Designing a minibinder against a Kytococcus phosphohistidine phosphatase

A histidine, set in a loop just after an arginine, is the signature residue of this site. It belongs to the target, a phosphohistidine phosphatase from Kytococcus, shown here as what may be a single domain of the protein.

Target sequence: MTGTPAPRELAVLRHGQAHPAAPGGDDAARELTDHGRAEARRAGRQLAARWGAVDHVLHSSAVRTTQTWQEMAGELPAVAAEAVWPTPQVYEAGLVELLAALGDLPDEARQVVLVGHAPGVPTLVGHLTGVWPEGWATGEVGVLALPDDLAWADLHEGCAARLG

Starting binder, 80 residues: HGFEELAAFLERFRARLRNAPDDPAYRLYLQAYFFVKEYRLLERWRARHGGNPDYDDDAELASLERRFERLLRRIRRVQQ

Predicted starting complex, target first:
């Protein structure tokens, strides 16, 4: 018989440092710099030190968030391809869109990664924890502890505590 | 400006919500409400960060402005 299930935790990230768009270029196509890729790998190692598994991943449809997840993934336990959700709803998302995207997660998911953008990511942290960040650097990770029995669709103001 | 339009929407919808709490525009109201908070938060951070390269606030402001334009278009449709 397996032991106690993993704690229910949400890791939220802002993508790594990205190149600026070319004049007239598409923001969604901006790619990570070499520094941004290193930031993503560091974020992956930070999570690997805390988690033995990752149950789901949501990332925005932007190239830079996709690349951030790809770099992180090399540092983490393998995640089934069907559990990695490229999620257009997270691109340039505000709080309401982020909560909706998280609300689609299966309730048995316990350890979830969300790779998004500022200011949406730090706004989500402020809303869920009641402690509003004063900034959020590229590649910065926040890990939020959630109640064991709270449905993802029921995430609400003050329901979480930030661990790191 | 678009901010006056957003403020007018929030004021009108708040009064309407008092009388019809299941209004289908409730999601849009919440999006507008939290957009104002997000915008103010980014302004504070830009003031504090002082050009620190670890924070790419100018790109995030440009993204927020695109969200604002989309938000205004949706508000206009709801208020037909």
């Amino acid at each position: 018989m397996t032991g106690t299930p993993a704690p229910r935790e949400l890791a939220v990230l802002r993508h790594g440092q990205a190149h600026p768009a070319a004049p007239g270029g598409d923001d969604a196509a901006r790619e990570l710099t070499d520094h941004g890729r290193a930031e993503a790998r560091r974020a992956g190692r930070q999570l690997a030190a805390r988690w033995g598994a990752v149950d789901h991943v949501l990332h925005s449809s932007a190239v830079r968030t996709t690349q951030t997840w790809q770099e992180m993934a090399g540092e983490l336990p393998a995640v089934a391809a069907e559990a990695v959700w490229p999620t257009p709803q997270v691109y340039e998302a505000g709080l309401v869109e982020l909560l909706a995207a998280l609300g689609d997660l299966p309730d048995e998911a316990r350890q979830v990664v969300l790779v998004g953008h500022a200011p949406g990511v730090p706004t989500l942290v402020g809303h869920l924890t009641g402690v509003w960040p004063e900034g959020w650097a590229t590649g910065e990770v926040g890990v939020l502890a959630l109640p064991d029995d709270l449905a993802w669709a029921d995430l609400h103001e003050g329901c979480a505590a930030r661990l790191g | 400006h678009g901010f006056e339009e957003l403020a007018a929407f929030l004021e009108r919808f708040r009064a309407r919500l008092r009388n019809a709490p299941d209004d289908p525009a409730y999601r849009l109201y919440l999006q507008a409400y939290f957009f104002v908070k997000e915008y103010r938060l980014l302004e504070r951070w830009r003031a504090r960060h002082g050009g620190n390269p670890d924070y790419d606030d100018d790109a995030e402001l440009a993204s927020l402005e695109r969200r604002f334009e989309r938000l205004l278009r949706r508000i206009r449709r709801v208020q037909q």

The binder meets the target through its second and third helices and the loop between them. All structures, and all verdicts on whether binding rises, falls or holds, are computed rather than measured. Each variant is built on the best design so far and compared with it, and substitutions always refer to the binder.

1. What does Gln31Asp+Arg66Tyr do to the starting design? The modelled interaction gets much weaker, and no reliable pose emerges. Originally, Gln31 in helix 2 rests on target Val96 and hydrogen-bonds to target Glu97, while Arg66 in helix 3 forms salt bridges with target Asp27 and Glu92. Adding a negative charge and removing a positive one plausibly suits these acidic neighbours poorly. The pair is dropped.

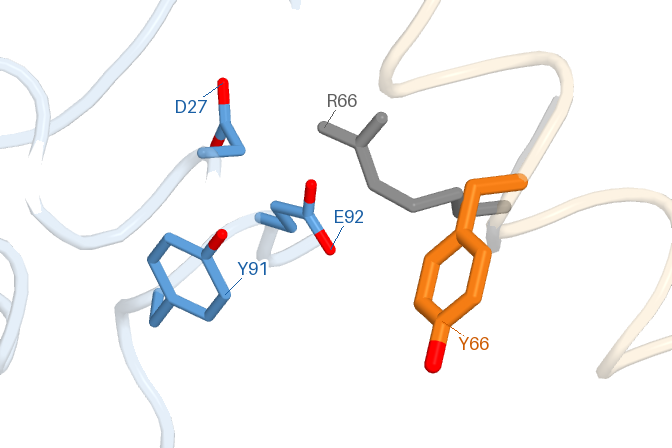
Arg66Tyr is shown with target Asp27, Tyr91 and Glu92; in close-ups the old side chain is gray, the new one orange and the target's residues blue. Each close-up shows one of several predicted models, with close polar atoms joined by dashes; the description keeps to bonds found in a majority of the models.

2. How does Glu38Arg+Ala59Val fare? It is predicted to diminish binding sharply, leaving no dependable pose. Glu38, in helix 2, lies against target Gly94, Pro119 and Thr123 and hydrogen-bonds to the backbone of target Leu95, whereas Ala59 only grazes target Arg30. Arginine is longer and cannot accept a hydrogen bond as glutamate does, making it the likelier culprit, though the two changes are not separated.

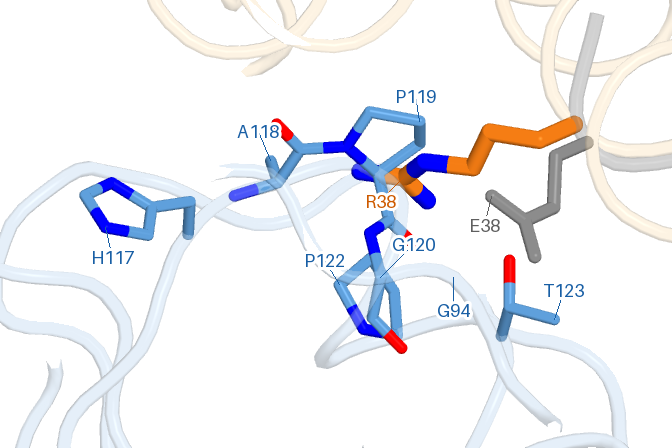
Glu38Arg, laid onto the earlier design's pose, is shown with target Gly94, Pro119 and Thr123.

3. What about two isoleucines, Leu41Ile+Arg66Ile? The modelled interaction weakens greatly. In helix 2, Ile41 touches target Trp132 just as leucine does, but Ile66 has no lasting contact to replace the arginine's salt bridges. Binder Arg70 also loses its bridge to target Glu92, so a looser hold on the acidic patch may explain the fall.

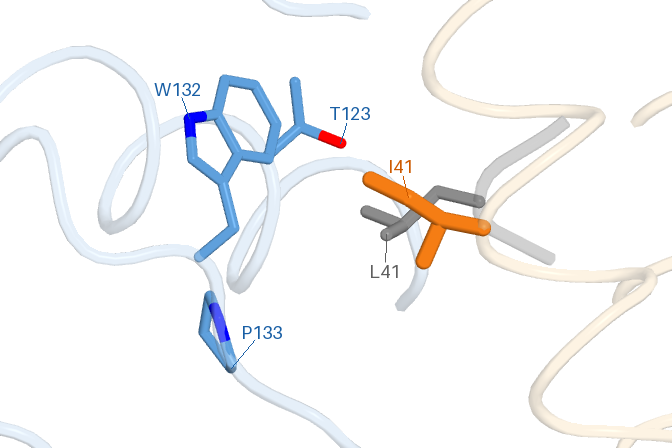
Leu41Ile is shown with target Thr123, Trp132 and Pro133.

4. Does helix 2 accept Phe34Ile+Glu38Leu? Predicted binding falls steeply, and the binder cannot be placed with confidence. The starting Phe34 rests its ring on target Leu95, which the smaller isoleucine may reach less well. Leucine at 38 cannot make the glutamate's hydrogen bond to the backbone of that same residue. Either loss could be responsible.

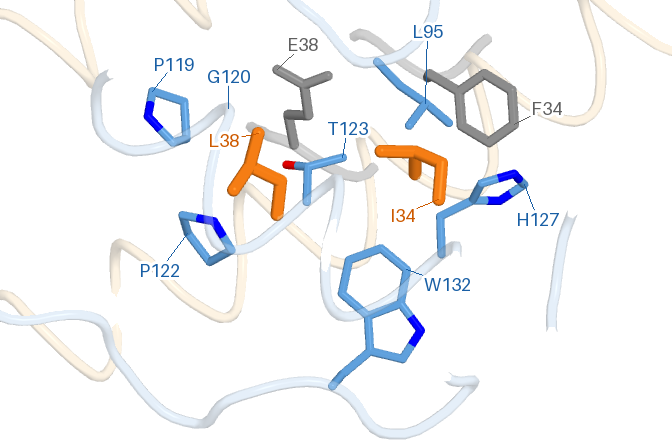
Phe34Ile+Glu38Leu is shown with target Leu95, Pro119, Thr123 and His127.

5. What happens with Arg27Thr+Arg66Lys? This variant is predicted to diminish binding. Binder Arg27, in helix 2, leans on target Val96, which the short threonine only brushes. Lys66 keeps the positive charge but hardly reaches target Asp27 and makes neither salt bridge, suggesting that charge alone does not reproduce arginine's contacts. Binder Asp54 also loses its backbone hydrogen bond to target Thr138.

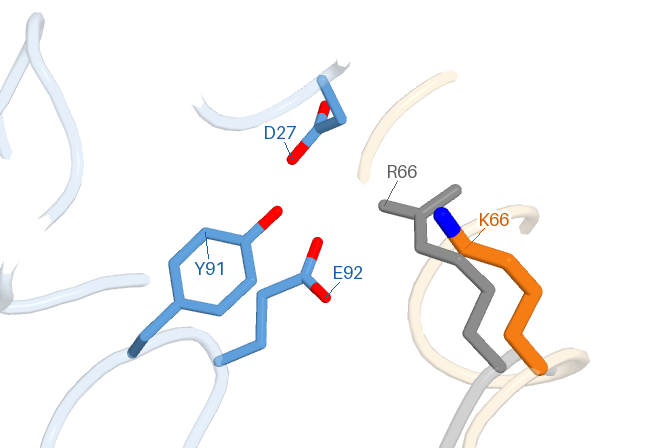
Arg66Lys is shown with target Asp27, Tyr91 and Glu92.

6. Where does Arg48Lys+Glu60Tyr lead? The modelled interaction becomes far weaker, with no trustworthy pose. Both original residues form salt bridges: Arg48 in helix 2 with target Glu134, and Glu60 in helix 3 with target Arg14. Lysine retains its charge, but tyrosine replaces an acid with a bulky neutral ring beside target Ala118, probably the more disruptive change.

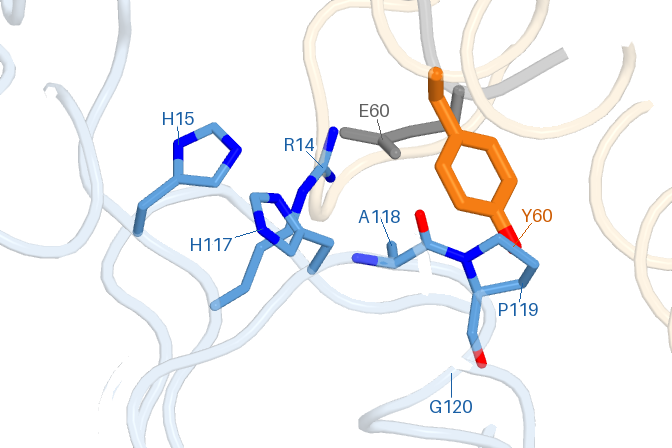
Glu60Tyr, laid onto the earlier design's pose, is shown with target Arg14, His15 and Ala118.

7. How does helix 3 respond to Ser63Ala+Arg70Met? A large drop in binding is predicted. Ala63 still touches target Glu92 but lacks the serine's hydrogen bond, and Met70 gives up the arginine's salt bridge to it. Binder Arg67 also loses its bond to the Glu92 backbone. Shedding several polar links to one residue together may be what costs so much.

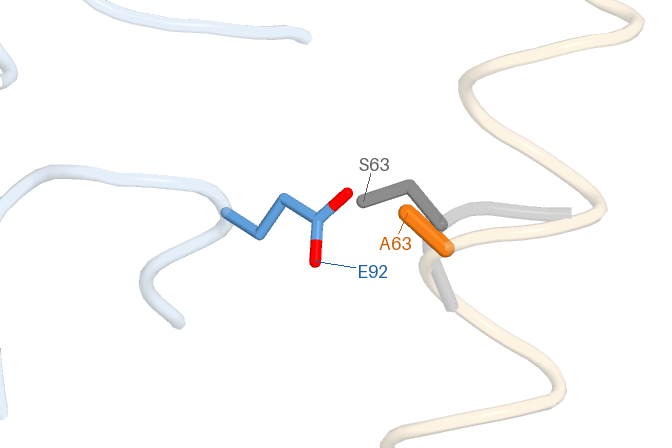
Ser63Ala is shown with target Glu92.

8. What comes of Phe34Tyr+Arg48Glu? Predicted binding is essentially unchanged. Tyr34 sits on target Leu95 as phenylalanine does, while Glu48 loses the salt bridge to target Glu134 and finds no stable partner. That bridge therefore looks dispensable, unless the tyrosine offsets its loss. The starting design remains the best design so far.

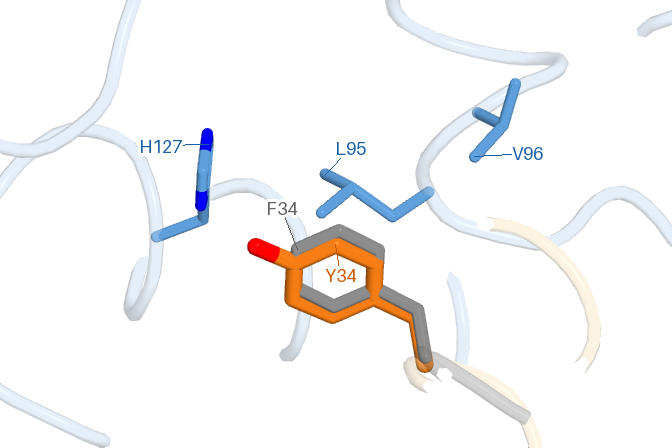
Phe34Tyr is shown with target Leu95, Val96 and His127.

9. And Tyr55Pro+Leu64Lys? The modelled interaction gets much weaker, and the pose is left uncertain. Tyr55, in the connecting loop, lies along target Gly135, Trp136 and Ala137, and Leu64 in helix 3 covers target Pro119. Proline removes the broad ring and restricts the backbone, while lysine brings charge to a nonpolar contact, so both could contribute.

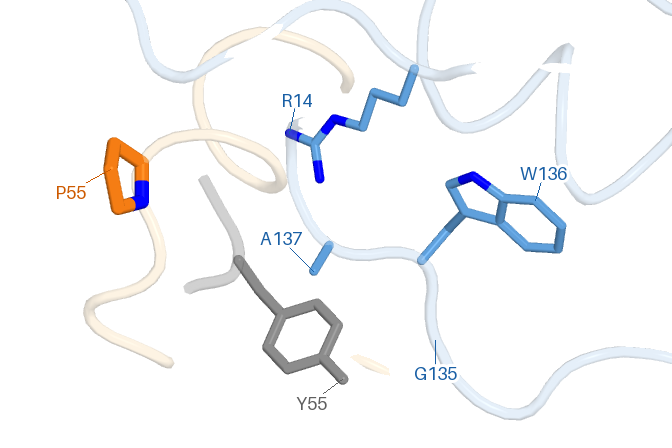
Tyr55Pro, laid onto the earlier design's pose, is shown with target Gly135, Trp136 and Ala137.

10. What is the effect of Leu41Ala+Ser63Asn? The modelled interaction gets weaker. Alanine appears too short to keep the leucine's contact with target Trp132. Asn63 stays against target Glu92 but, although polar, does not reproduce the serine's hydrogen bond. The share owed to each is unknown.

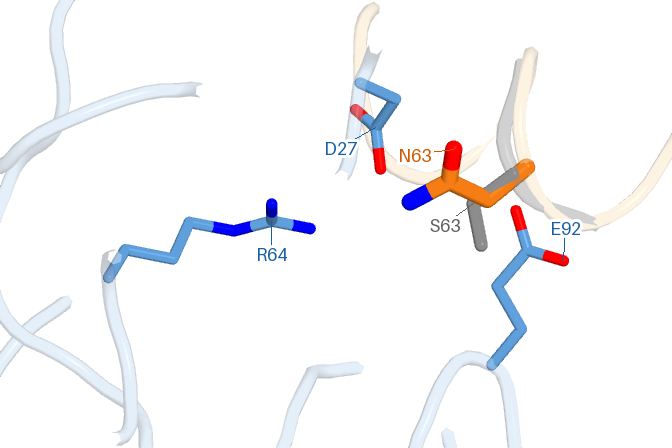
Ser63Asn is shown with target Asp27, Arg64 and Glu92.

11. Can the binder accommodate Asp54Pro+Arg66Asn? The pair is predicted to diminish binding greatly. Pro54, in the loop, loses the backbone hydrogen bond to target Thr138, perhaps because proline has no amide hydrogen. Asn66 keeps neither of the arginine's salt bridges. The binder shifts, and its Trp45 comes away from target Pro119 and Pro122; the contacts gained elsewhere evidently do not compensate.

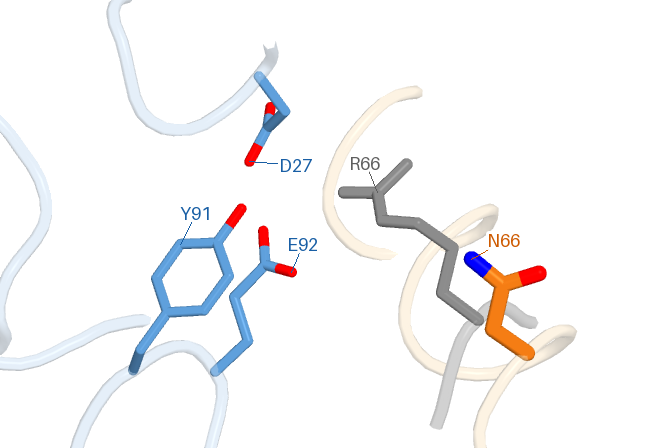
Arg66Asn is shown with target Asp27, Tyr91 and Glu92.

12. What follows from Glu38Arg+Glu60Trp? Predicted binding drops sharply, and no convincing pose is found. The binder gives up the acid that bonds to the target's Leu95 backbone and the one that pairs with target Arg14. Both replacements are larger, so crowding may add to the loss of these polar anchors.

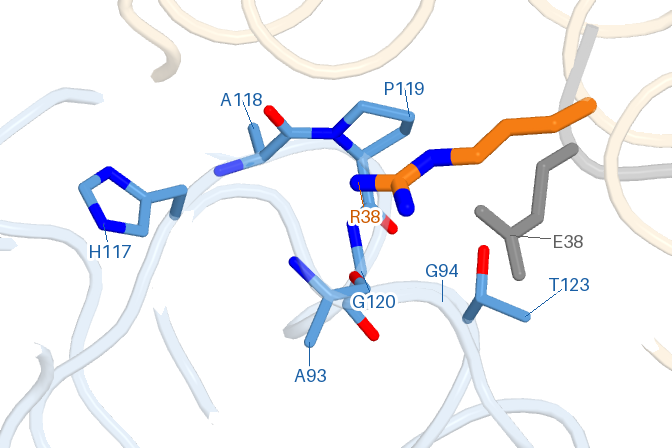
Glu38Arg, laid onto the earlier design's pose, is shown with target Gly94, Pro119 and Thr123.

13. How does Ser63Lys+Arg67Asn turn out? The modelled interaction is far weaker, with no settled placement. In helix 3, the original Ser63 hydrogen-bonds to target Glu92 and Arg67 to its backbone. Lysine might seem a natural partner for glutamate, but it may be too long for the serine's spot, and asparagine may be too short for the arginine's.

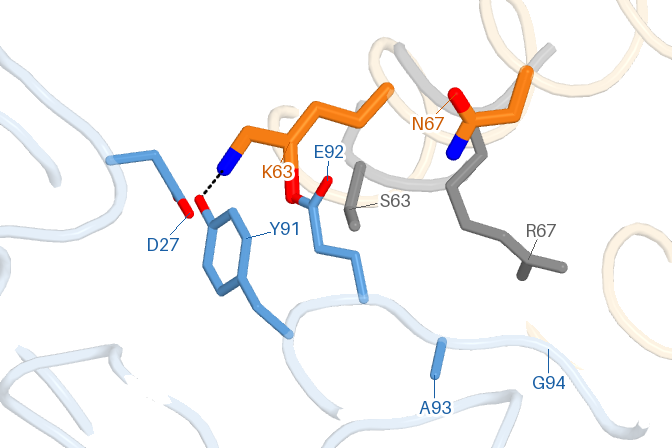
Ser63Lys+Arg67Asn is shown with target Tyr91, Glu92 and Ala93.

14. What about Glu60Ala+Arg67Leu? A steep decline in binding is predicted, again without a reliable pose. Neither new side chain is polar, so neither can supply the salt bridge to target Arg14 or the hydrogen bond to the target's Glu92 backbone. Alanine cannot crowd position 60, which suggests that lost polar contacts matter apart from bulk.

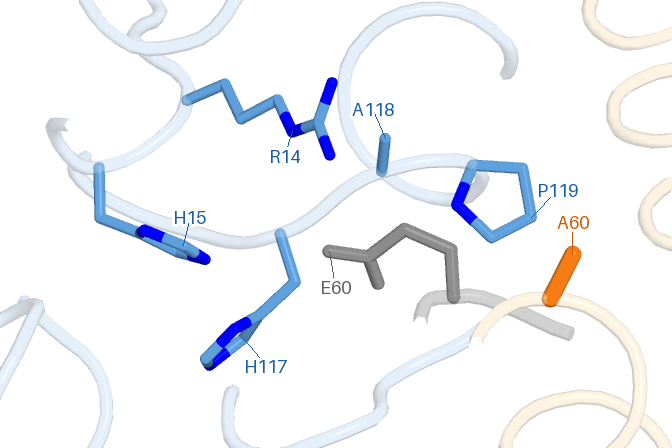
Glu60Ala, laid onto the earlier design's pose, is shown with target Arg14, His15 and Ala118.

15. What does Trp45Met+Glu60Asp bring? The modelled interaction gets stronger. In helix 2, Trp45 spans target Pro119, Pro122, Glu134 and Gly135, whereas the slimmer Met45 lies on Gly135 and Trp136. Asp60 keeps the salt bridge to target Arg14 and the contact with Ala118. Binder Phe34 now reaches target His127, Leu41 moves from target Trp132 to Pro122, and Arg66 lets go of target Asp27. The smaller side chains may let the helices settle better, though neither can take sole credit. This becomes the best design so far.

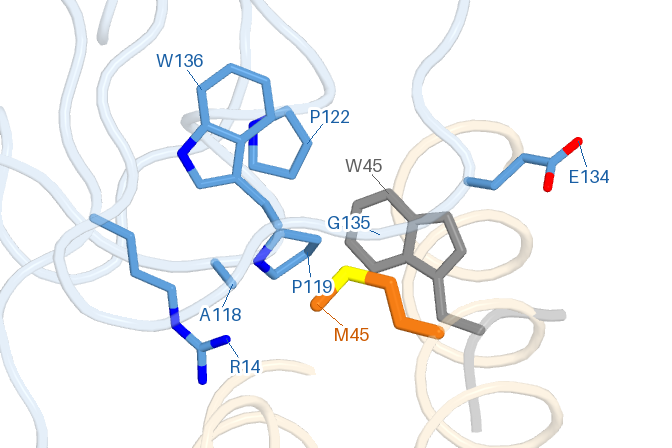
Trp45Met is shown with target Pro119, Pro122, Glu134, Gly135 and Trp136.

16. With those substitutions in place, how does Ala59Tyr+Leu64Arg fare? It is predicted to diminish binding substantially. Where alanine hardly meets the target, Tyr59 presses on target Tyr91, Glu92 and His117 and bonds to the Glu92 backbone. However, binder Arg64 only skims target Pro119, which leucine covers, and binder Asp60 loses target Arg14. The new contacts seem to come at the expense of more useful ones, and the pair is discarded.

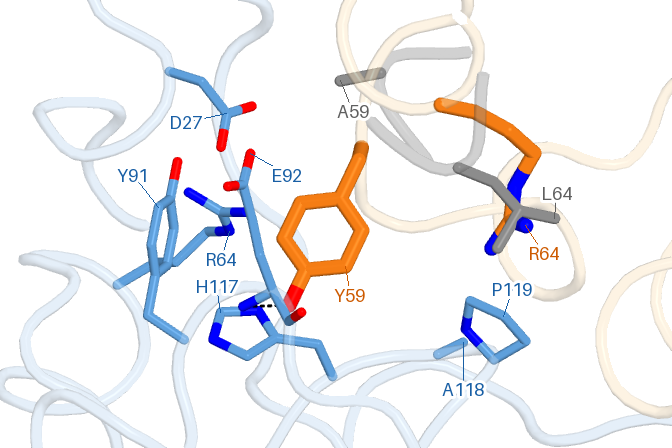
Ala59Tyr+Leu64Arg is shown with target Tyr91, Glu92, His117 and Pro119.

17. What happens with Phe13Tyr+Leu41Val? The pair is predicted to boost binding. Position 13, in helix 1, has no lasting target contact with either ring. Leu41 at this stage touches target Pro122 and Thr123, and Val41 keeps both while adding Pro119 and Trp132. A snugger fit of the compact valine is the likelier explanation, although an indirect effect of the tyrosine is possible. Both substitutions join the best design so far.

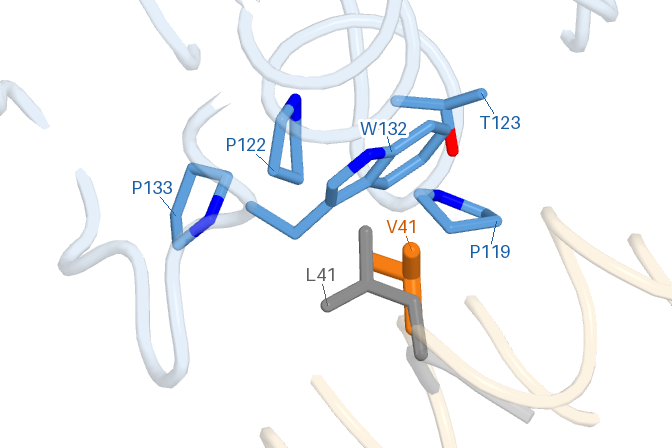
Leu41Val is shown with target Pro119, Pro122, Thr123 and Trp132.

18. What does Lys37Val+Ser63Ala do? The modelled interaction holds about steady. Val37, in helix 2, keeps the lysine's contact with target Trp132, and Ala63 stays against target Glu92 without the hydrogen bond. That bond thus seems optional here, which hints that Arg70Met weighed more in variant 7, albeit in a different background. The pair is not carried forward.

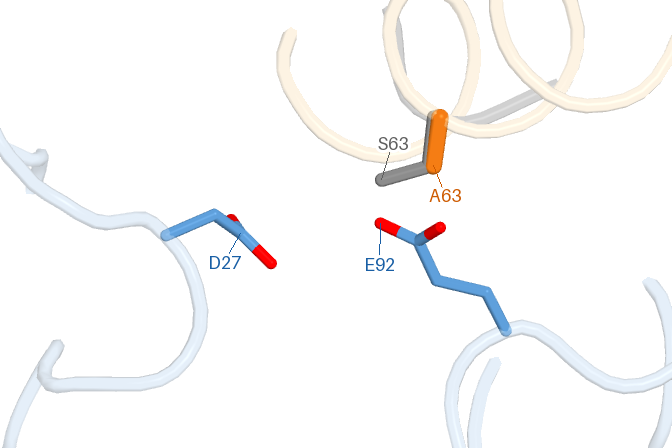
Ser63Ala is shown with target Asp27 and Glu92.

The best design overall is variant 17, carrying Phe13Tyr+Leu41Val+Trp45Met+Glu60Asp. Its modelled interaction is much stronger than that of the starting design, and its interface is predicted with confidence.

Final binder: HGFEELAAFLERYRARLRNAPDDPAYRLYLQAYFFVKEYRVLERMRARHGGNPDYDDDADLASLERRFERLLRRIRRVQQ

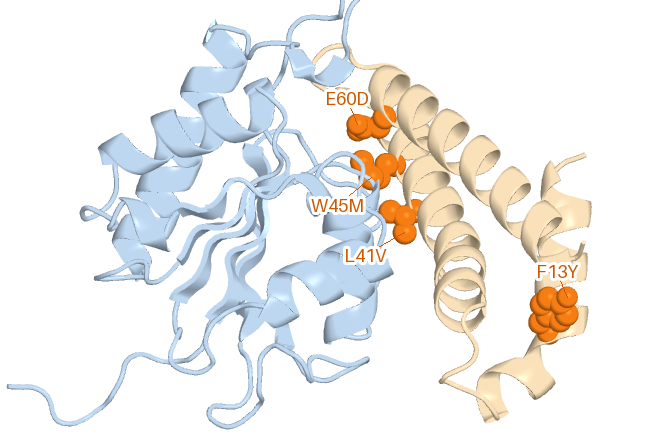
The whole final complex is shown with the target pale blue, the binder pale orange and the side chains that differ from the start as orange spheres.

What does this target want from a binder? Since every variant changes a pair of residues, preferences at single positions are inferences. Along helix 2, the predictions favor moderately sized nonpolar side chains: valine at 41 against target Pro119, Pro122, Thr123 and Trp132, and methionine at 45 against target Gly135 and Trp136. They also favor keeping an aromatic ring at 34 beside target Leu95, and glutamate at 38 to bond with its backbone. Elsewhere, binder Tyr55 and Leu64 supply packing against target Ala137 and Pro119, respectively.

Along helix 3, the predictions favor complementary charge. Position 60 wants an acid facing target Arg14, aspartate in the best design, with binder Asp57 pairing with the same arginine and Asp56 with target Arg30. Arginines at 66 and 67 suit target Glu92. Positions 37 and 48 appear more forgiving, and 63 tolerates alanine in the final background.

The changes to avoid are those that accompany weaker predicted binding: removing the acid at 38 or 60, replacing arginine at 66, 67 or 70, putting a positive charge at 64, introducing proline at 54 or 55, and enlarging the side chain at 59 or 63.